# Mutating a minibinder against a DUF6795 domain-containing protein

The target is a DUF6795 domain-containing protein from Alteromonadales.

Target sequence: MFGFFKKYDVHLCPEVKGQILKEGKAVAGTEVIRSLTYVDNKERIDSVKTDNEGYFIFPEVNIRSKMPGNFMVEHTTRQIIFVEDEDQKRPLWLSTHTGIKPVSTYNKKLASLNCDLTSPLAHFEFTHEYNPDRRHSAASICRWEEDFEIYKIEE

Starting binder sequence: NFPPFTLQEVRETRDFAADGVQKLPFEAETVRQFLADARIAMEKRRRPGDVELVAAWNQAQREIEALLQ

Here is the predicted structure of the unmutated complex.
């Protein structure tokens, strides 16, 4: 009985590319932190620094796991990306990736994670690629050219 | 038009907030802002009269507030 031990390729996060500004000026040399937690509850943390123009890049993260064989659990990854500014953590990306495969709507947003540290946190919603009865949401200080539904805190 | 807000989304929201309090941690104001924004999305999307969803949301919020204290 050969080749029947099932390990799956599990996509946790795509390559992330972005730029950090503050009041329109590049924030150079700052540490950007990414935390990824799959249903195995193992937190995977990495960090990068912005360049002289405020750009940063995180590599794609994929793992090998037997967990997808457990159909009793919905397979998700919590994705958290942030930077510190004046002793406050500013969220660049707070989202749950659903499934074990890349999702194009996520990849598109994470490929241009462009943020100004003076921007407020906003809530974004977008449709689920595979299931119209599901949606994705993200919380972020970053902004994209495409329209998103944005919610603000009521006073 | 988005689909109705689900109990699974309540759970995902709670788990995010819990990570933000316990693992990273974010400042309490940031966690509360996250929850307030998500509450607005839940209210906009939920089915009218879904008292079980609202109760689940309120329970999740109480759990996070307890962690923040």
């Amino acid at each position: 009985m050969f080749g029947f031990f099932k390990k799956y390729d599990v996509h946790l996060c795509p390559e992330v590319k972005g730029q950090i500004l503050k009041e329109g000026k590049a924030v150079a040399g700052t540490e950007v932190i990414r935390s990824l937690t799959y249903v195995d509850n193992k937190e995977r943390i990495d960090s990068v620094k912005t360049d002289n123009e405020g750009y940063f890049i995180f590599p794609e993260v994929n793992i090998r796991s037997k967990m997808p064989g457990n159909f009793m659990v919905e397979h998700t990854t919590r994705q958290i990306i942030f930077v510190e500014d004046e002793d406050q953590k500013r969220p660049l990306w707070l989202s749950t990736h659903t499934g074990i495969k890349p999702v194009s709507t996520y990849n598109k947003k994470l490929a241009s994670l462009n943020c100004d540290l003076t921007s407020p946190l906003a809530h974004f919603e977008f449709t689920h690629e595979y299931n119209p009865d599901r949606r994705h949401s993200a919380a972020s200080i970053c902004r994209w050219e495409e329209d998103f539904e944005i919610y603000k805190i009521e006073e | 038009n988005f689909p109705p807000f689900t109990l699974q989304e309540v759970r995902e929201t709670r788990d995010f907030a819990a990570d933000g309090v316990q693992k990273l941690p974010f400042e309490a104001e940031t966690v509360r802002q996250f929850l307030a924004d998500a509450r607005i999305a839940m209210e906009k999307r939920r089915r009218p009269g879904d008292v079980e969803l609202v109760a689940a949301w309120n329970q999740a919020q109480r759990e996070i507030e307890a962690l923040l204290q």

Every structure and outcome here comes from computational prediction, not from laboratory measurement.

## Step 1: D37Y

The starting binder is our first reference, the design to beat. Its Asp37, in helix 2, only grazes target Leu121, Ala122, His123, Tyr151, Lys152 and Ile153. What does D37Y do here?

Result: Predicted stability is about the same, and the reference stays. Tyrosine packs against all those residues and hydrogen bonds to the Leu121 backbone. Losses elsewhere may offset this, including the salt bridges from binder Asp15 to target Arg78 and from binder Lys44 to target Glu149.

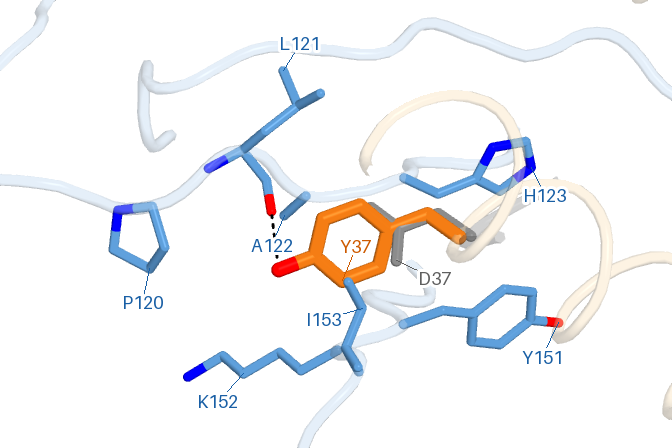
D37Y beside target Leu121, His123 and Tyr151, with the old side chain gray, the new one orange and target residues blue. Throughout, dashed lines are the polar contacts of just the one model drawn; the text follows the consensus of the predictions, so the two can differ.

## Step 2: F26Y

Binder Phe26, in the loop between the helices, rests against target Ile80, Phe82, Lys89, Pro91 and Leu94. How does this patch respond to the hydroxyl added by F26Y?

Result: The mutation is predicted to destabilize the complex greatly, so Phe26 stays. The variant cannot be placed reliably on the target. Plausibly, the hydroxyl finds neither room nor a hydrogen bond partner in this largely nonpolar site.

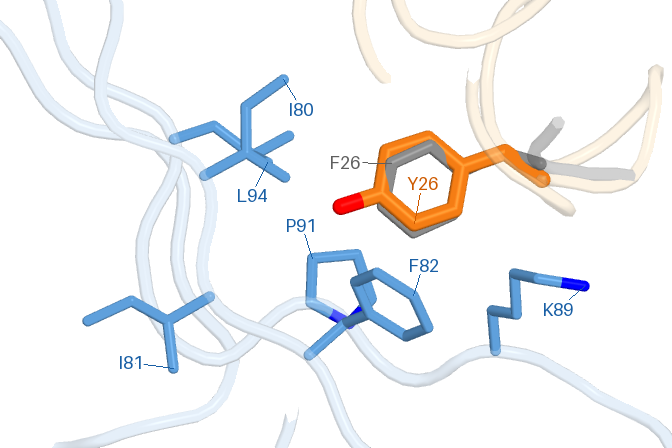
F26Y, overlaid on the reference pose, among target Ile80, Phe82, Pro91 and Leu94.

## Step 3: P3N

Near the binder's N terminus, Pro3 lies against the target's loop residues Asp133 and Arg134. What follows when P3N trades its ring for an amide?

Result: The prediction is a destabilized complex with no dependable binding pose, and proline is retained. Because proline restricts the backbone, it may hold this loop in a shape that suits the target.

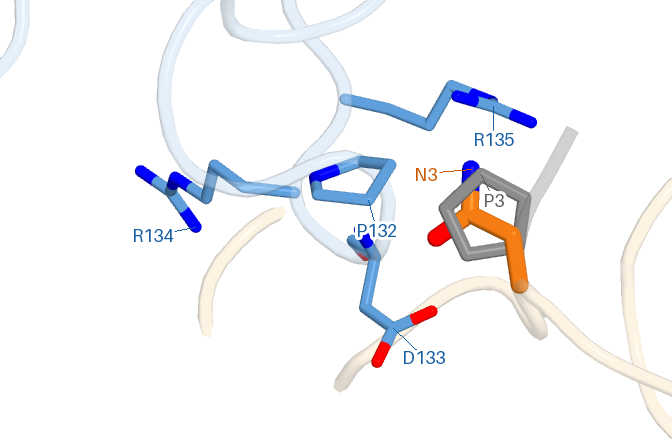
P3N next to target Asp133, Arg134 and Arg135.

## Step 4: L24V and A38W

Binder Leu24, in helix 1, contacts target Ile80 and Phe82, while binder Ala38, in helix 2, just brushes target His123. What if L24V shortens the first and A38W enlarges the second?

Result: Together they are predicted to destabilize the complex severely, and neither is kept. The pose is uncertain. Valine may fall short of the hydrophobic patch, or tryptophan may crowd His123, but this step cannot separate the two.

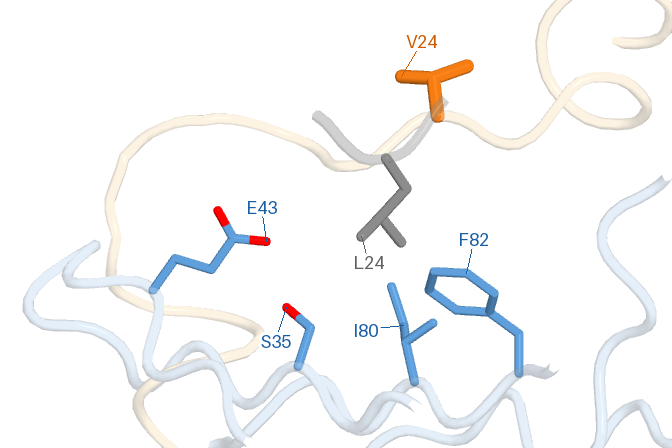
L24V, superimposed on the reference pose, near target Ser35, Ile80 and Phe82.

## Step 5: T30D and K44E

In binder helix 2, Thr30 touches target Pro91. Binder Lys44 lies against target Tyr151 and forms a salt bridge with target Glu149. How do two acids, T30D and K44E, fare?

Result: Strong destabilization is predicted, and the pair is dropped. With no trustworthy pose, we can only infer causes: binder Glu44 could repel target Glu149, and binder Asp30 would put a charge beside a nonpolar ring. Either or both could matter.

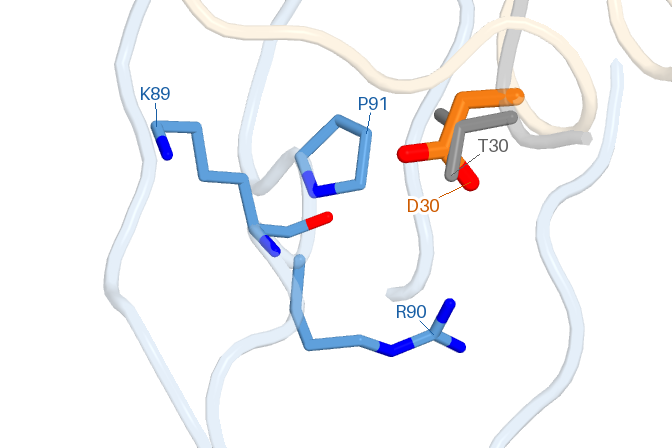
T30D alongside target Lys89, Arg90 and Pro91.

## Step 6: Q33Y

Gln33, in binder helix 2, leans on target Leu121 and Ile153. What does the aromatic ring of Q33Y do beside these hydrophobic neighbors?

Result: Tyrosine is predicted to destabilize the complex, so glutamine remains. The binder's placement is too doubtful to read contacts from. Perhaps a rigid ring cannot fit where a slimmer, flexible chain does.

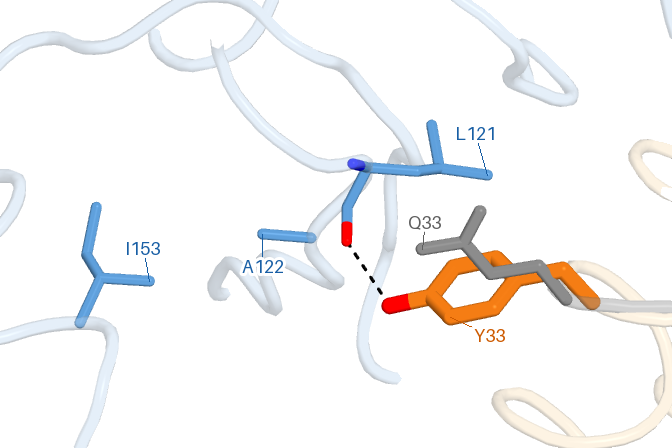
Q33Y facing target Leu121, Ala122 and Ile153.

## Step 7: K23R and A38Q

Binder Lys23, in helix 1, sits near another positive charge, target Arg78, and binder Ala38 scarcely reaches target His123. What should we expect from K23R with A38Q?

Result: The modelled complex is about as stable as before, and the reference holds. Binder Arg23 contacts target Glu43, and binder Gln38 hydrogen bonds to His123. These gains may be cancelled as binder Pro3 loses its packing with target Asp133 and Arg134, and binder Phe26 with target Leu94.

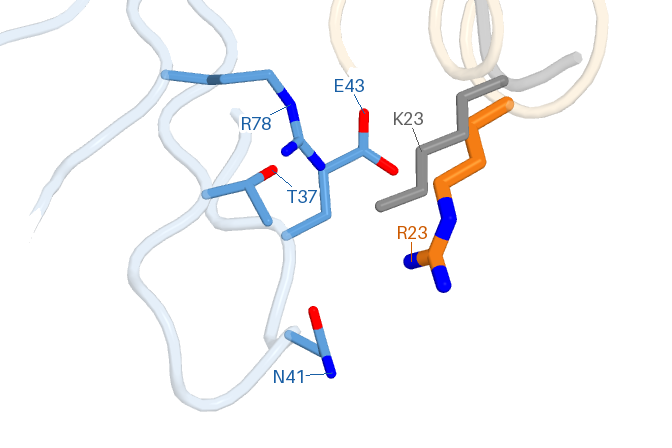
K23R near target Glu43 and Arg78.

## Step 8: K23H

The reference still has Lys23 close to target Arg78. What happens when K23H puts a shorter, mostly neutral ring there?

Result: This is predicted to destabilize the complex sharply, so lysine stays. No reliable pose emerges, and the old contact does not explain the loss. Since both lysine and arginine are tolerated, the position may prefer a long, positive side chain near target Glu43.

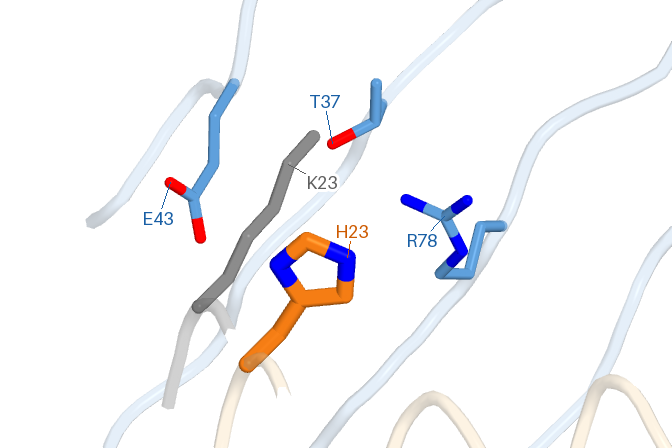
K23H with target Thr37, Glu43 and Arg78.

## Step 9: D37L

Binder Asp37 makes only glancing contact with the target stretches Leu121 to His123 and Tyr151 to Ile153. How does a branched hydrocarbon, D37L, compare?

Result: Leucine is predicted to stabilize the complex greatly, and this variant becomes the reference. It nestles against target Leu121, Ala122, Lys152 and Ile153, although binder Phe2 loses contact with target Glu125, and binder Glu9 with target Arg135. Tyrosine also removes the charge but gains nothing overall, so leucine's compact, nonpolar shape probably makes the difference.

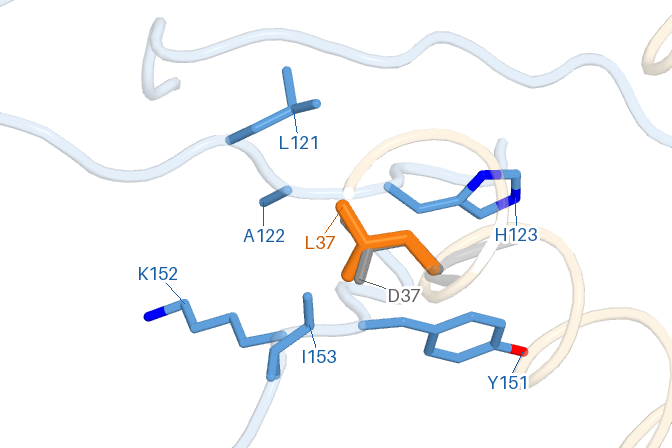
D37L amid target Leu121, Ala122, Lys152 and Ile153.

## Step 10: Q8E

Gln8, in binder helix 1, hydrogen bonds to target Glu74. Q8E keeps the shape but adds a negative charge. Does that matter?

Result: Predicted stability hardly moves, and Gln8 is kept. The glutamate forms a salt bridge with target Arg134 but also lies near the negative Glu74, so attraction and repulsion may balance.

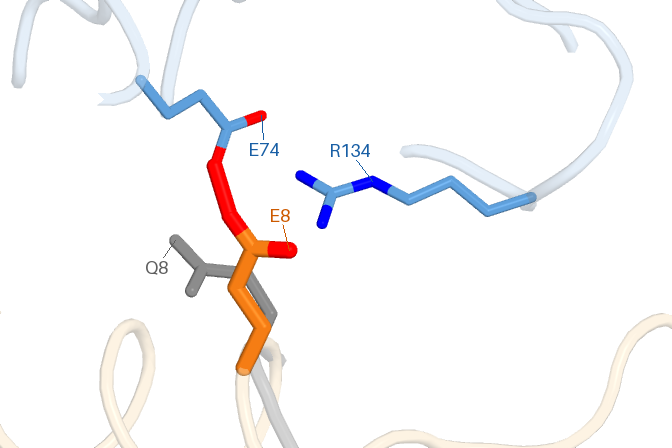
Q8E with target Glu74 and Arg134.

## Step 11: F2P and P25G

Among the binder's loop residues, Phe2 now rests on target Glu149, and Pro25 makes a backbone hydrogen bond to target Lys89. What comes of adding one proline and removing another, with F2P and P25G?

Result: The pair is predicted to stabilize the complex, and both enter the reference. Binder Pro2 packs against target Arg135, binder Gly25 only skims target Lys89, and binder Phe26 loses its packing with target Leu94. These contacts do not explain the gain. Altered loop flexibility might, but neither mutation can be credited alone.

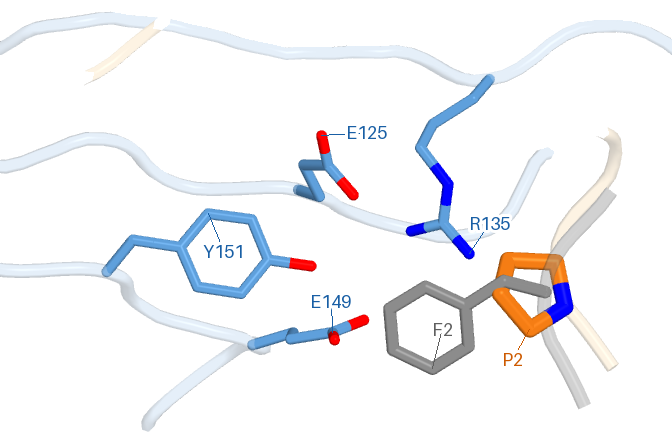
F2P near target Glu125, Arg135 and Glu149.

## Step 12: D15Q

In this reference, Asp15 of helix 1 makes only faint contact with target Arg78. What is the effect of D15Q, which is longer and uncharged?

Result: No appreciable change is predicted, and aspartate remains. Glutamine packs against Arg78 while binder Asp19 ceases to, which suggests that one contact simply replaces another.

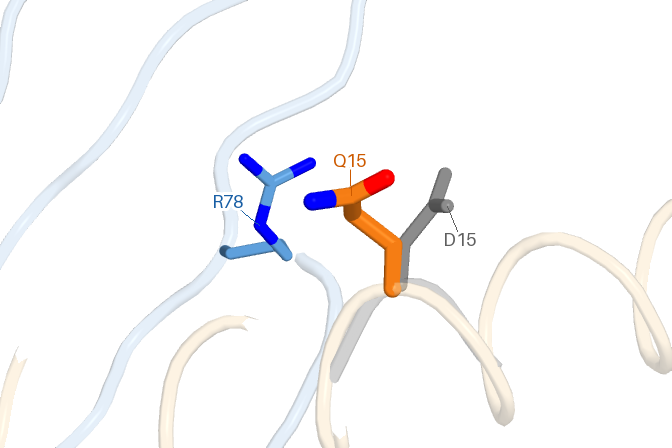
D15Q beside target Arg78.

## Step 13: K44V

Binder Lys44 still lies against target Tyr151, now without its salt bridge to target Glu149. How does the short, nonpolar side chain of K44V do?

Result: The variant is about level with the reference in predicted stability and is not adopted. Valine hardly reaches Tyr151, and binder Lys23 is no longer close to target Arg78. The packing of binder Lys44 may contribute little here.

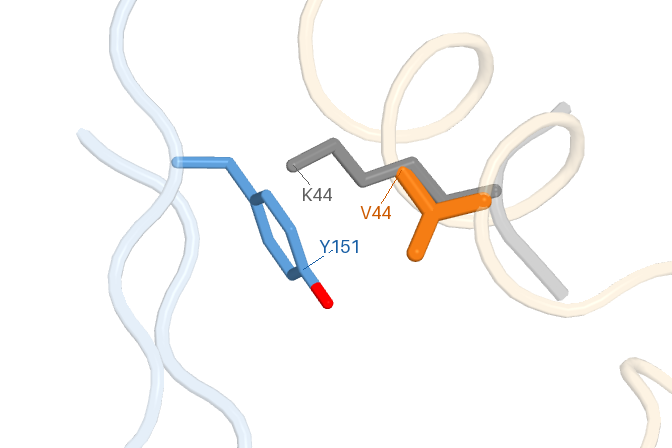
K44V next to target Tyr151.

## Step 14: P2R and F34L

Binder Pro2 touches target Arg135, and Phe34, in binder helix 2, sits against target Leu94 and Ala139. Where do P2R and F34L together leave the complex?

Result: Its computed stability is much the same, so neither carries forward. Binder Arg2 gains a salt bridge with target Glu149 and a hydrogen bond to target Tyr151, but lies near the positive Arg135. Binder Leu34 makes only light contacts, while packing is lost between binder Phe26 and target Ile80, and between binder Leu37 and target His123. Opposing effects could be masking each other.

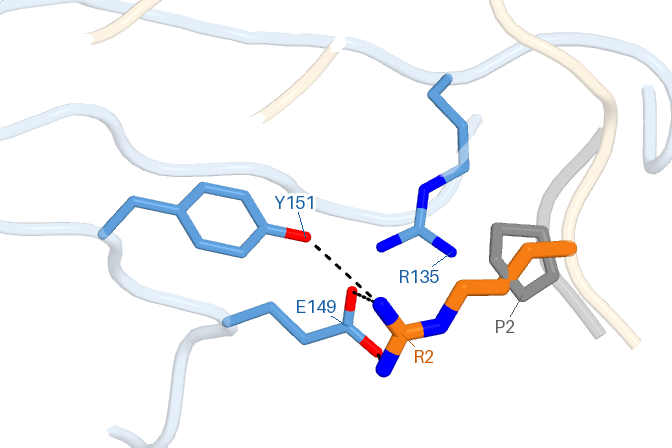
P2R among target Arg135, Glu149 and Tyr151.

## Step 15: F16L

Phe16, in binder helix 1, spreads across target strand residues Arg78, Gln79, Ile80, Leu94, Ser95 and Thr96. What happens with the smaller side chain of F16L?

Result: The mutation is predicted to stabilize the complex and joins the reference. Leucine keeps contact with target Arg78, Ile80, Leu94 and Ser95. Binder Phe26 regains target Leu94, although binder Pro2 and Leu37 lose packing with target Arg135 and His123, respectively. Less bulk may let the neighboring hydrophobic groups settle together.

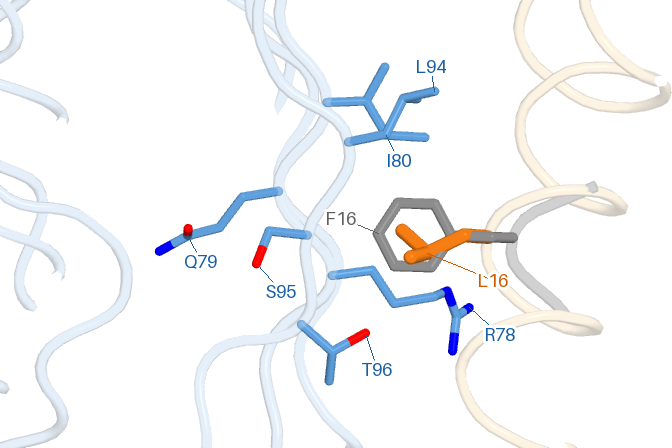
F16L against target Arg78, Ile80, Leu94 and Ser95.

## Step 16: F34W

Binder Phe34 contacts target Leu94 and Ala139. Does the larger ring of F34W make a difference?

Result: The predicted effect is neutral, and phenylalanine stays. Tryptophan meets the same partners, while binder Asp15 loses the salt bridge it has with target Arg78 in this reference. The site seems to accept extra bulk without rewarding it.

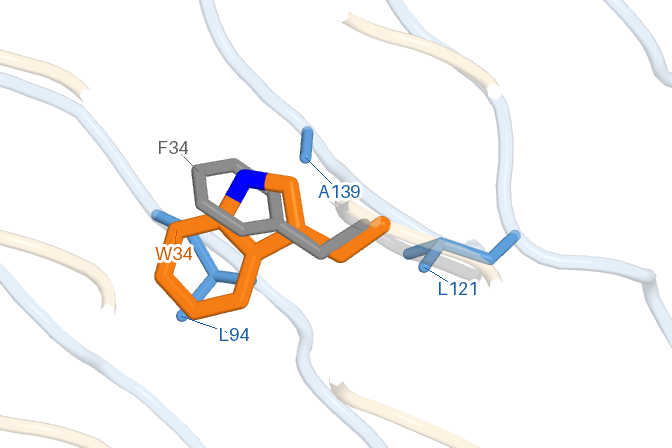
F34W by target Leu94, Leu121 and Ala139.

## Step 17: T30F

Binder Thr30 packs against target Pro91. What does T30F bring by replacing a small polar group with a phenyl ring?

Result: Modelled stability is essentially unchanged, so threonine is retained. The ring reaches target Pro91, Leu94 and Leu121, but binder Phe26 loses its hold on Leu94. The two rings may compete for the same surface.

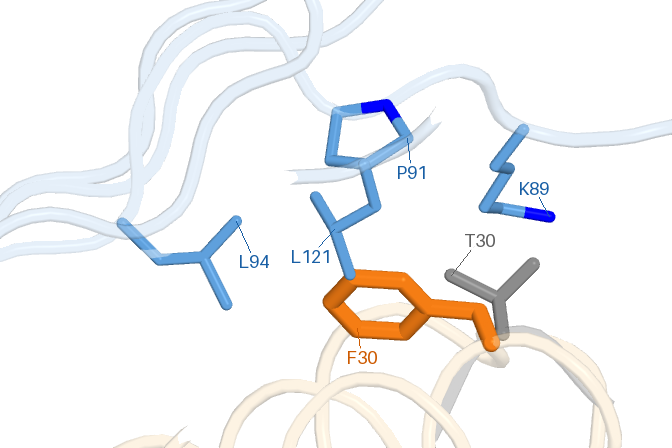
T30F near target Pro91, Leu94 and Leu121.

## Step 18: E27S

Glu27, in the binder's central loop, rests against target Gln88 and engages target Lys89 through a salt bridge and a hydrogen bond to its backbone. How does E27S compare?

Result: The two are about even in predicted stability, and Glu27 remains. Serine exchanges those interactions for a hydrogen bond to Gln88, which may be enough to compensate.

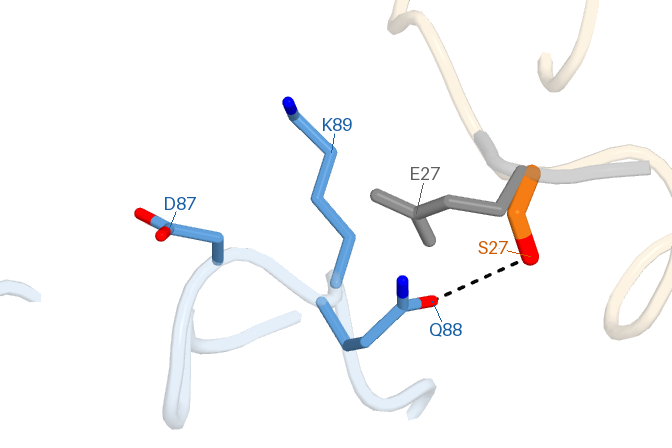
E27S beside target Asp87, Gln88 and Lys89.

## The final design and what the target wants

The best design in this ranked series carries F2P, F16L, P25G and D37L, which together are predicted to stabilize the complex greatly relative to the start.

Final binder sequence: NPPPFTLQEVRETRDLAADGVQKLGFEAETVRQFLALARIAMEKRRRPGDVELVAAWNQAQREIEALLQ

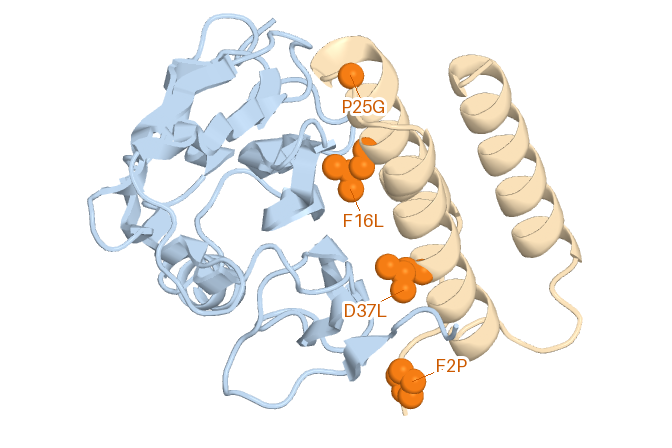
The whole final complex, with the target pale blue, the binder pale orange and the side chains that differ from the start as orange spheres.

The predictions favor nonpolar side chains of well-matched size on the target's strands. Binder Leu16, Leu24, Phe26 and Phe34 cover the patch around target Ile80, Phe82 and Leu94, while binder Leu37 meets target Leu121 and Ile153. Leucine outperforms the aromatic alternative at binder positions 16 and 37, whereas position 26 prefers phenylalanine to tyrosine and position 34 accepts phenylalanine or tryptophan.

Around this core, the modelled binder pairs Asp15 and Asp19 with target Arg78, Glu27 with target Lys89, and Arg45 with target Glu125, though the charges at binder positions 15 and 27 appear dispensable. The predictions also favor a binder with proline at position 3, lysine or arginine at 23, and Pro2 together with Gly25.

They disfavor tyrosine at binder positions 26 and 33, histidine at 23, asparagine at 3, and the combinations L24V with A38W and T30D with K44E. Added contacts often bring no predicted gain when others are lost, so each side chain is best judged by its effect on the whole interface.